Mutations in an antibody Fv modelled against a DUF4176 protein

The target, a DUF4176 domain-containing protein from Coriobacteriales: MLTTEQWLPLGSVVHLAGSDDLVTIFGYMQQDISTGLVWDYFGLVHPVGFTEPGNDIMFDRDSIDGVMYLGYQDFTWEHMNDLLRKTEPSYLEAKRDAAARASGDGVRTTGKRAR

The starting Fv: VH: QVQLPESGPRLVKPSETLSLTCSVSGESIISGNHIWTWIRQHPGKGLEWIGNIYTGGNTDYSPSLKTRLTISIDTSKNQFYLRLNSATAADTAVYYCARKGALDQFFPWLGRAMDVWGQGTTVTVSS VL: DIVMTQSPLSLPVTPGEPASISCRSSQSLVVLEDSDALDWYLQKPGQSPQLLIYLASNRFSGVPDRFSGSGSGTYFTLKISRVEAEDVGVYYCMQGYRYPPTFGQGTKVEIK

Structure prediction before any mutation:
Amino acid sequence: MLTTEQWLPLGSVVHLAGSDDLVTIFGYMQQDISTGLVWDYFGLVHPVGFTEPGNDIMFDRDSIDGVMYLGYQDFTWEHMNDLLRKTEPSYLEAKRDAAARASGDGVRTTGKRAR
Amino acid sequence: QVQLPESGPRLVKPSETLSLTCSVSGESIISGNHIWTWIRQHPGKGLEWIGNIYTGGNTDYSPSLKTRLTISIDTSKNQFYLRLNSATAADTAVYYCARKGALDQFFPWLGRAMDVWGQGTTVTVSS
Amino acid sequence: DIVMTQSPLSLPVTPGEPASISCRSSQSLVVLEDSDALDWYLQKPGQSPQLLIYLASNRFSGVPDRFSGSGSGTYFTLKISRVEAEDVGVYYCMQGYRYPPTFGQGTKVEIK
Repeated sequence: MLTTEQWLPLGSVVHLAGSDDLVTIFGYMQQDISTGLVWDYFGLVHPVGFTEPGNDIMFDRDSIDGVMYLGYQDFTWEHMNDLLRKTEPSYLEAKRDAAARASGDGVRTTGKRAR
Repeated sequence: QVQLPESGPRLVKPSETLSLTCSVSGESIISGNHIWTWIRQHPGKGLEWIGNIYTGGNTDYSPSLKTRLTISIDTSKNQFYLRLNSATAADTAVYYCARKGALDQFFPWLGRAMDVWGQGTTVTVSS
Repeated sequence: DIVMTQSPLSLPVTPGEPASISCRSSQSLVVLEDSDALDWYLQKPGQSPQLLIYLASNRFSGVPDRFSGSGSGTYFTLKISRVEAEDVGVYYCMQGYRYPPTFGQGTKVEIK
């Protein structure tokens, strides 16, 4: 699956499993400050985009079941992608730690987006 | 101007509950990309992280204190709280609240550090 | 828990001299190439701690450039190129790599 191994360019449009919505990607490796959980992507619902605070969506790569559009790619994207790949081992460790602490408190959260 | 004054009883009897309030002034407790933290310093000793709270109420606790520890938040009052049950003399310390801010410009989760500290409040646990 | 060990624990200095404090972690703190989850704090006498250095080598806003941090993996150094009287206090390293965050024992810098 394209969505499980590679980071998608900013502005890519994806379909999320179990949702009717398409999402445009605007950020990476985000921590939801309300829960402490860490998510692969930050995005906004296509085509409306930002409508009000709190309408953003955070989700993981494994929630993507289709890529509708690949965002703009240039040398600055190549540098960003290299940075994402280099930090990924530590990021995944931090992500697993955050999920484990949340489960240990008896509150489970899924890779479900904030809406 | 962000300030984090701590308040609460300065003397606590053994077996009672140590309770403190951190009042956030100069900014909204929910408006930034911040994690709200309690730290203590025992007499003549170093710093010990107690725990932190996220704006939605989730917490991370020091394993050594977890069974006695509750941290809570009231966003409408711009405050967060420390409650430590069954106090003993070993809990005598200066207690600080602190703001853990995102300082890395590319990955905010990566470079968080305690960039604002309260003035500290001394709590003595003694009979 | 990750154990943080500082050396020396006491560091008498003369103003104008350089100072160096080391911090060793019981496991690697590397998060990204040239970025380690290691912070330095200063607690001046009678004051709360203040942030000096984050991610091993980045000076926090307002910190004088005589302070520098270096190191990677398990060994880190805070240097003061020319100590001033206002630099006295206790210096702490702290790891933010894994919960629980842990501090070194502190290094007391004082005028001899």

The starting design covered two parts of the target. Its heavy chain (HC) lay against the Ile33 to Gly36 stretch through CDR-H2, and against Met29 through CDR-H3. CDR-H3 and the light chain (LC) also met a helical surface running from Leu83 to Arg101. All structures and binding effects described here were computed, and none was measured. Numbering is sequential along each chain, and residues without an HC or LC label belong to the target. Each design was built on and compared with the template, the best design up to that point.

HC p.Ile35Leu with HC p.Thr55Met made the modelled interaction much weaker, and no reliable pose emerged. Both original residues had engaged Ile33, HC Ile35 by packing and HC Thr55 through a backbone hydrogen bond. Replacing two beta-branched side chains may have disturbed the fit around it. Neither mutation was kept.

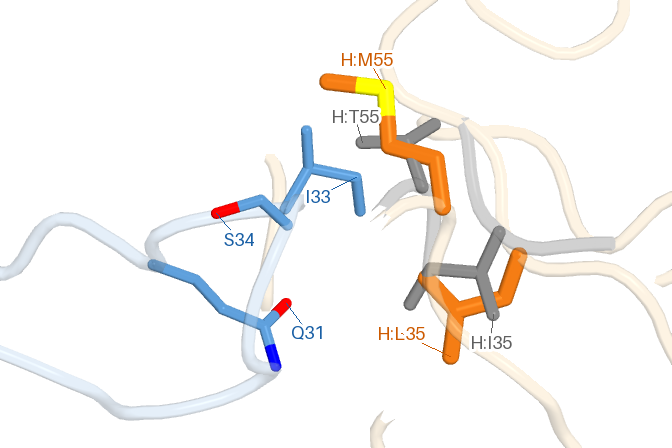
HC p.Thr55Met and HC p.Ile35Leu near Gln31, Ile33 and Ser34, with old side chains gray, new ones orange and target residues blue. Dashes in these pictures mark polar contacts in a single prediction; some don't hold up in repeat predictions, and the text doesn't count them.

HC p.Tyr54Arg and HC p.Asp60Trp were expected to hurt badly, leaving the placement uncertain. The HC Tyr54 ring had lain along Ile33 to Gly36, and HC Asp60 had formed a salt bridge with Arg101. The pair removed a flat packing surface and a complementary charge, either of which could have mattered. The template stayed.

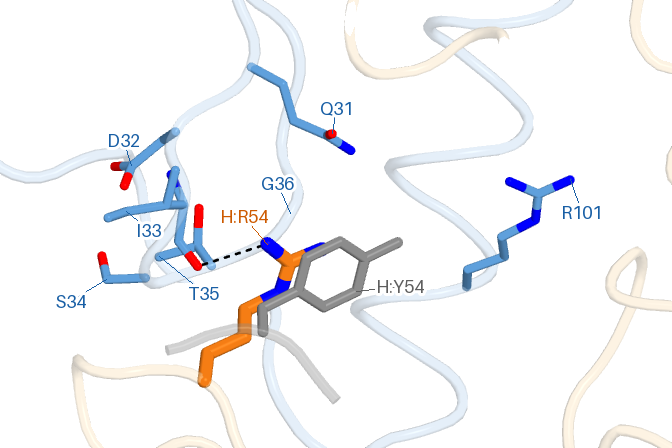
HC p.Tyr54Arg beside Gln31 to Gly36 and Arg101.

With HC p.Thr59Pro and LC p.Asp34Gly, the modelled interaction got stronger. HC Thr59 had only grazed Asp105, while the proline had no steady target contact, nor did either residue at LC 34. The contacts did not explain the gain, though altered loop conformation was a possibility. This design became the template.

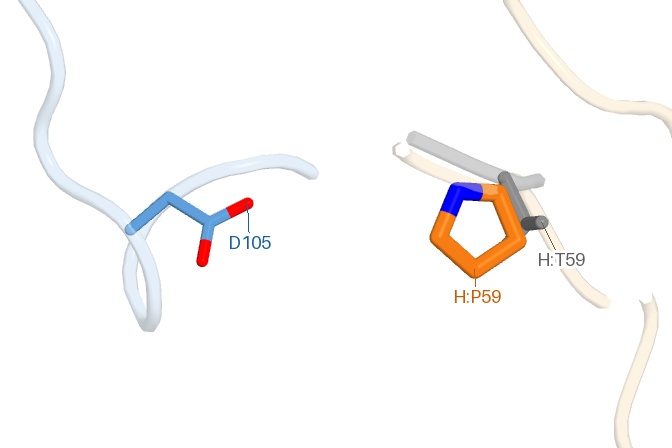
HC p.Thr59Pro near Asp105.

Combining HC p.Ser31His, HC p.Asn33Val and HC p.Gly56Pro weakened the predicted interaction sharply, and the model could not settle on a complex. The first two positions had made little or no contact, but HC Gly56 had shared a backbone hydrogen bond with Ser34. Proline restricts the backbone and lacks an amide hydrogen, making it the likeliest cause. All three were dropped.

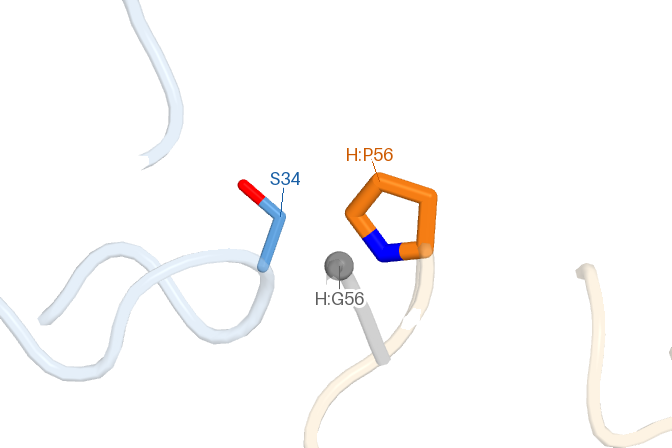
HC p.Gly56Pro next to Ser34.

HC p.Tyr54Leu plus LC p.Tyr99Phe was expected to hurt greatly and gave no dependable pose. Leucine, like arginine before it, may have been unable to replace the ring along Ile33 to Gly36. LC Tyr99 had packed against Arg101 and bonded to Asp97 through its backbone. Phenylalanine could in principle do both, which cast more suspicion on the HC mutation. The pair was discarded.

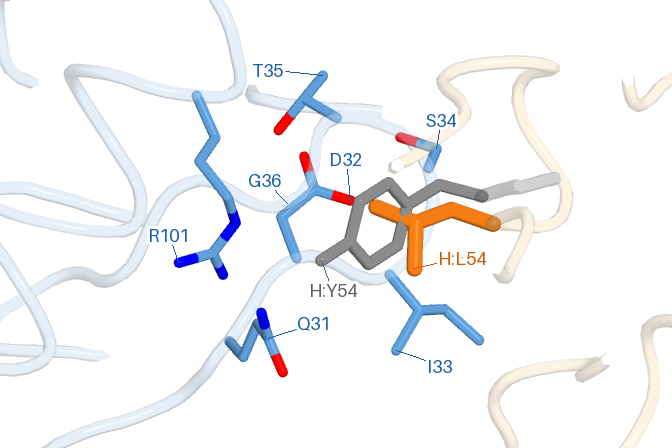
HC p.Tyr54Leu alongside Gln31 to Gly36 and Arg101.

HC p.Pro108Asn, HC p.Trp109Phe and LC p.Leu32Val together strengthened the modelled interaction. HC Pro108 had made no steady contact, whereas the asparagine packed against Gln30 and hydrogen-bonded to it and to the Gln31 backbone. HC Phe109 gave up tryptophan's bond to the Met29 backbone but kept the packing on Met29, Tyr91 and Ala94, adding Val38 and Thr87. LC Val32 retained leucine's contacts with Leu83, Lys86 and Thr87, and HC Leu110 now reached Ala94. New polar bonds and broader packing plausibly contributed, although no mutation was tested alone. All three entered the template.

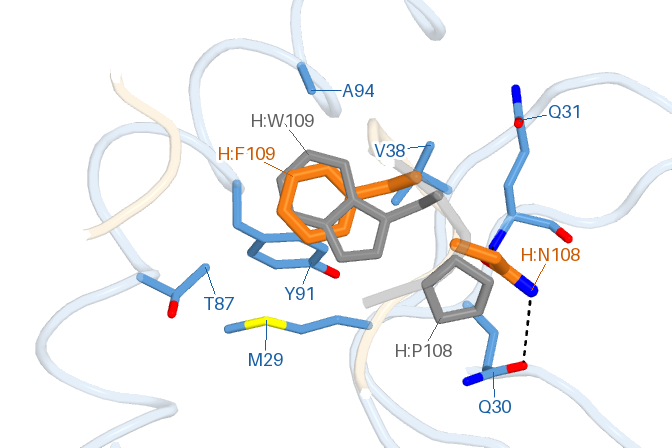
HC p.Trp109Phe and HC p.Pro108Asn among Met29, Gln30, Gln31, Val38, Thr87, Tyr91 and Ala94.

After HC p.Thr55Ser and HC p.Phe107Asp, the modelled interaction was far weaker. HC Thr55 had packed on Ile33 and bonded to its backbone, and HC Phe107 had rested on Met29, Met80, Leu83, Leu84 and Thr87. The Fv moved to a different pose, with the serine brushing Leu70 and Gln73 and the aspartate residue bonding to Gln6 and Asn81. A carboxylate probably suited the largely hydrophobic patch poorly. The template was unchanged.

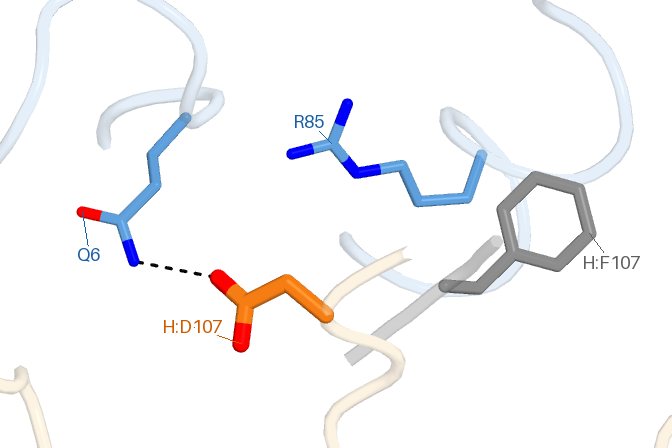
HC p.Phe107Asp near Gln6 and Arg85, with the old binder laid onto the new pose.

The pairing of HC p.Gly56Phe and LC p.Val32Ile was expected to hurt severely, and no trustworthy arrangement was found. A bulky ring may have disrupted the close backbone approach to Ser34. Isoleucine was a milder change against Leu83, Lys86 and Thr87, where both leucine and valine had fitted. Neither was retained.

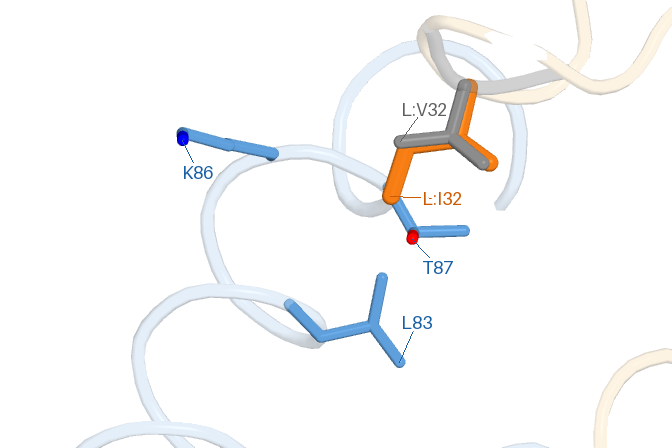
LC p.Val32Ile by Leu83, Lys86 and Thr87, with the variant laid onto the earlier pose.

HC p.Asp60Phe and LC p.Tyr99Lys left the modelled interaction much weaker and the pose unresolved. Both original residues had contacted Arg101. Removing the acid relieved a like-charge approach to Asp105 but sacrificed the salt bridge, while lysine could have brought a repelling charge near Arg101. Both were set aside.

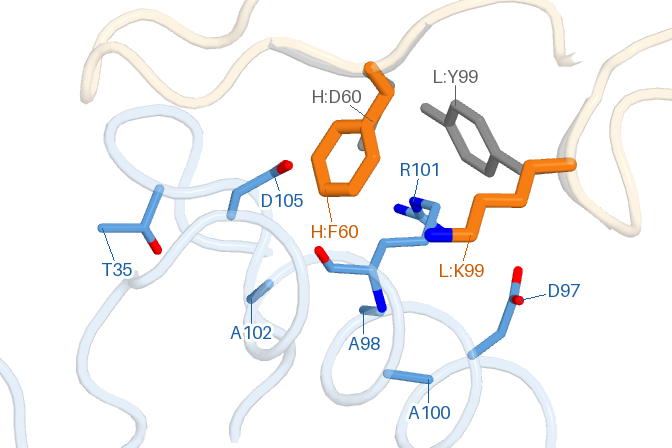
HC p.Asp60Phe and LC p.Tyr99Lys around Thr35, Asp97, Arg101 and Asp105, with the variant laid onto the earlier pose.

A large predicted weakening followed HC p.Phe107Ser with LC p.Tyr97Trp, again without a credible pose. Serine was presumably too small and polar to cover the patch around Leu83. LC Tyr97 had packed on Ser90 and Glu93 and hydrogen-bonded to the latter, and tryptophan changed both the ring size and the donor position. The template stood.

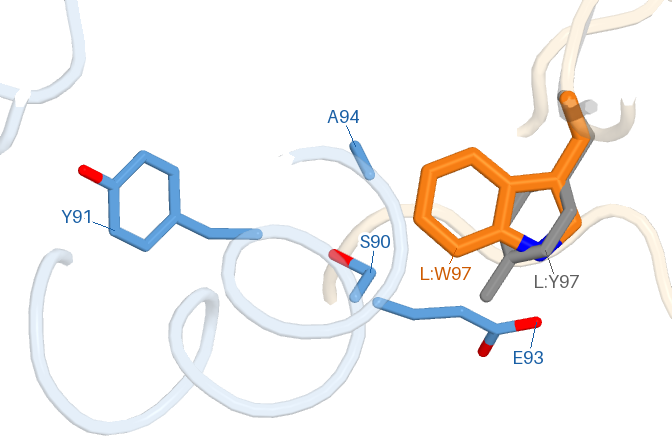
LC p.Tyr97Trp beside Ser90, Tyr91, Glu93 and Ala94, with the variant laid onto the earlier pose.

HC p.Asp60Tyr and HC p.Phe107Tyr were also expected to hurt heavily, with no convincing complex. Another aromatic had replaced the salt-bridge partner of Arg101. At HC 107 the ring survived, but its new hydroxyl may have been awkward among the methionines and leucines. The two effects could not be separated, and neither mutation went forward.

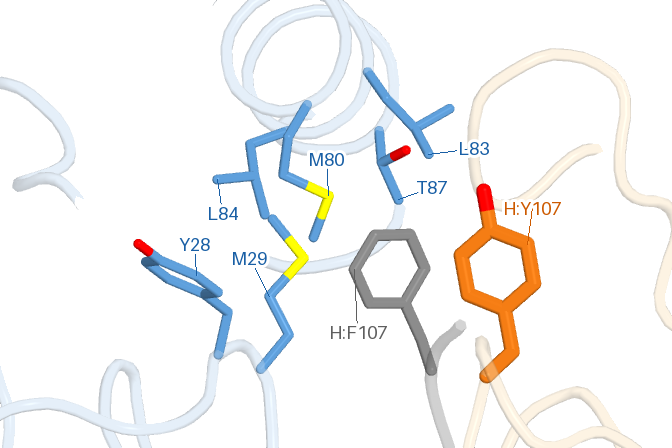
HC p.Phe107Tyr among Tyr28, Met29, Met80, Leu83, Leu84 and Thr87, with the variant laid onto the earlier pose.

The modelled interaction got weaker with HC p.Asn108Phe and LC p.Val32Leu. Phenylalanine still packed on Gln30 but lost asparagine's hydrogen bonds to Gln30 and Gln31, while the restored leucine touched Leu83 and Thr87 without Lys86. Also lost were HC Leu110 on Ala94, LC Tyr97 on Ser90 and the LC Tyr99 bond to Asp97. This suggested that the polar bonds had helped seat the wider interface. The template was kept.

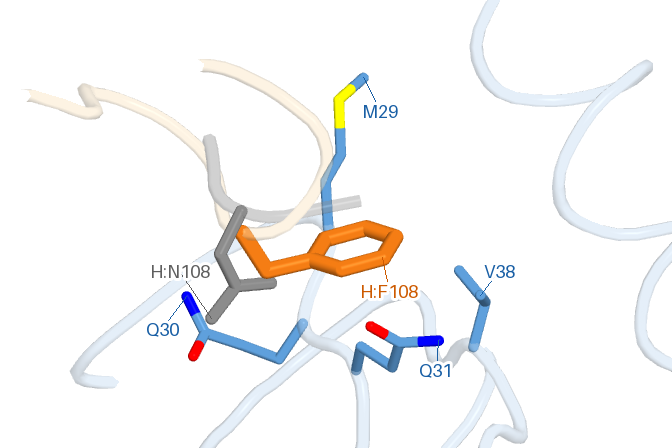
HC p.Asn108Phe near Met29, Gln30, Gln31 and Val38.

Introducing HC p.Asn33Trp and LC p.Arg98Asn greatly weakened the modelled interaction. The original residues had made only glancing contacts, HC Asn33 with Ile33 and LC Arg98 with Glu93 and Asp97. In a different pose, the tryptophan packed on Leu2, Gln6, Leu8, Pro9, Leu70 and Trp77 and bonded to the Thr3 backbone, while LC Asn98 skimmed Phe75 and His79. These contacts evidently did not make up for the original site, and the design was abandoned.

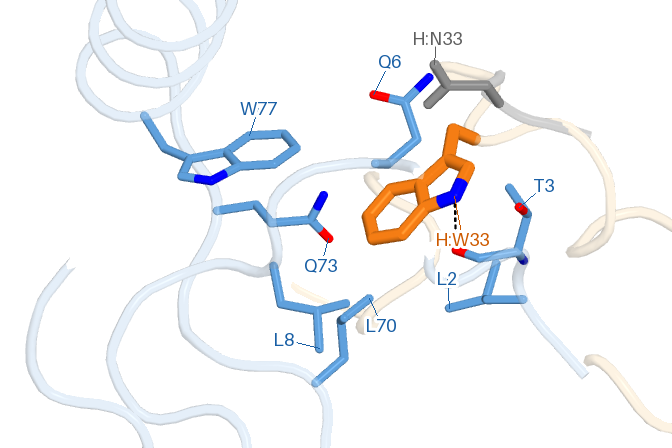
HC p.Asn33Trp near Leu2, Thr3, Gln6, Leu8, Leu70, Gln73 and Trp77, with the old binder laid onto the new pose.

HC p.Gly56Ser together with LC p.Val32Ala was expected to hurt a great deal, and the Fv could not be placed reliably. The backbone facing Ser34 may have needed a conformation that favors glycine, consistent with the proline and phenylalanine designs. Alanine also offered less surface to Leu83, Lys86 and Thr87. Both were left out.

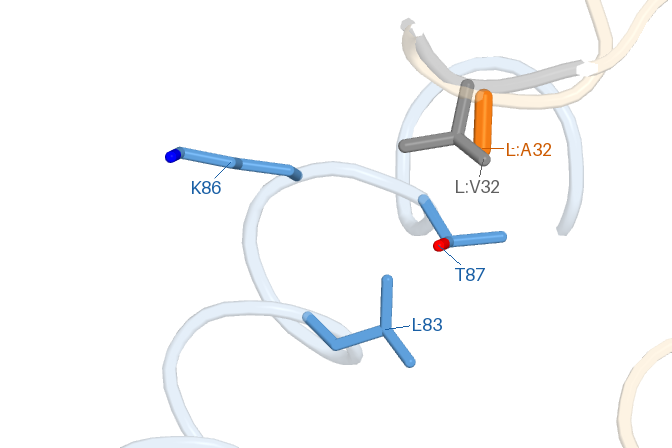
LC p.Val32Ala by Leu83, Lys86 and Thr87, with the variant laid onto the earlier pose.

HC p.His34Asn and LC p.Ser35Ile were expected to help. Histidine and asparagine alike only brushed Ile33, and neither residue at LC 35 held a target contact. Elsewhere, the backbones of HC Gln105 and HC Phe106 gained hydrogen bonds to Gln30, suggesting an indirect adjustment of CDR-H3. This design became the template.

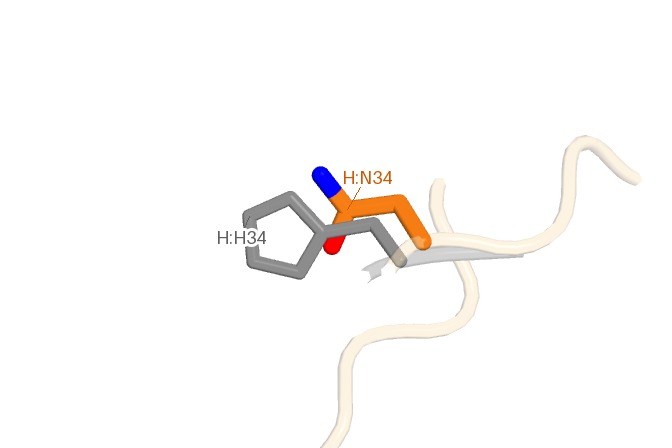
HC p.His34Asn, with no target residue close enough to be drawn.

That design was the best overall, with a confidently modelled interface and a far stronger predicted interaction than the start. It carried HC p.His34Asn, p.Thr59Pro, p.Pro108Asn and p.Trp109Phe, and LC p.Leu32Val, p.Asp34Gly and p.Ser35Ile.

The final Fv: VH: QVQLPESGPRLVKPSETLSLTCSVSGESIISGNNIWTWIRQHPGKGLEWIGNIYTGGNPDYSPSLKTRLTISIDTSKNQFYLRLNSATAADTAVYYCARKGALDQFFNFLGRAMDVWGQGTTVTVSS VL: DIVMTQSPLSLPVTPGEPASISCRSSQSLVVVEGIDALDWYLQKPGQSPQLLIYLASNRFSGVPDRFSGSGSGTYFTLKISRVEAEDVGVYYCMQGYRYPPTFGQGTKVEIK

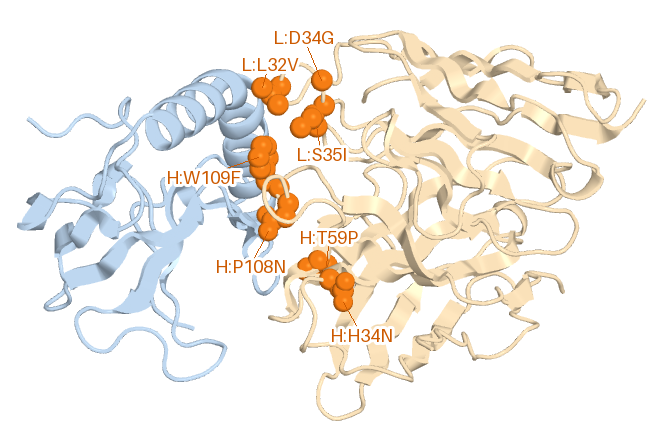
The whole final complex, with the target pale blue, the binder pale orange and side chains differing from the start as orange spheres.

Because mutations always came in groups, the preferences at single positions remained inferences. Along Ile33 to Gly36, the predictions favored HC Ile35 and Thr55 for packing, the HC Tyr54 ring, and glycine at HC 56. In CDR-H3 they favored phenylalanines at HC 107 and 109 against the surface around Leu83, Thr87 and Tyr91, with a small hydrogen-bonding side chain at HC 108 for Gln30 and Gln31. The helical surface was best served by a medium aliphatic residue at LC 32, tyrosines at LC 97 and 99, and an acid at HC 60 for Arg101. The predictions argued against a side chain at HC 56, a non-aromatic at HC 54, a polar group at HC 107, and an aromatic at HC 60 or HC 108.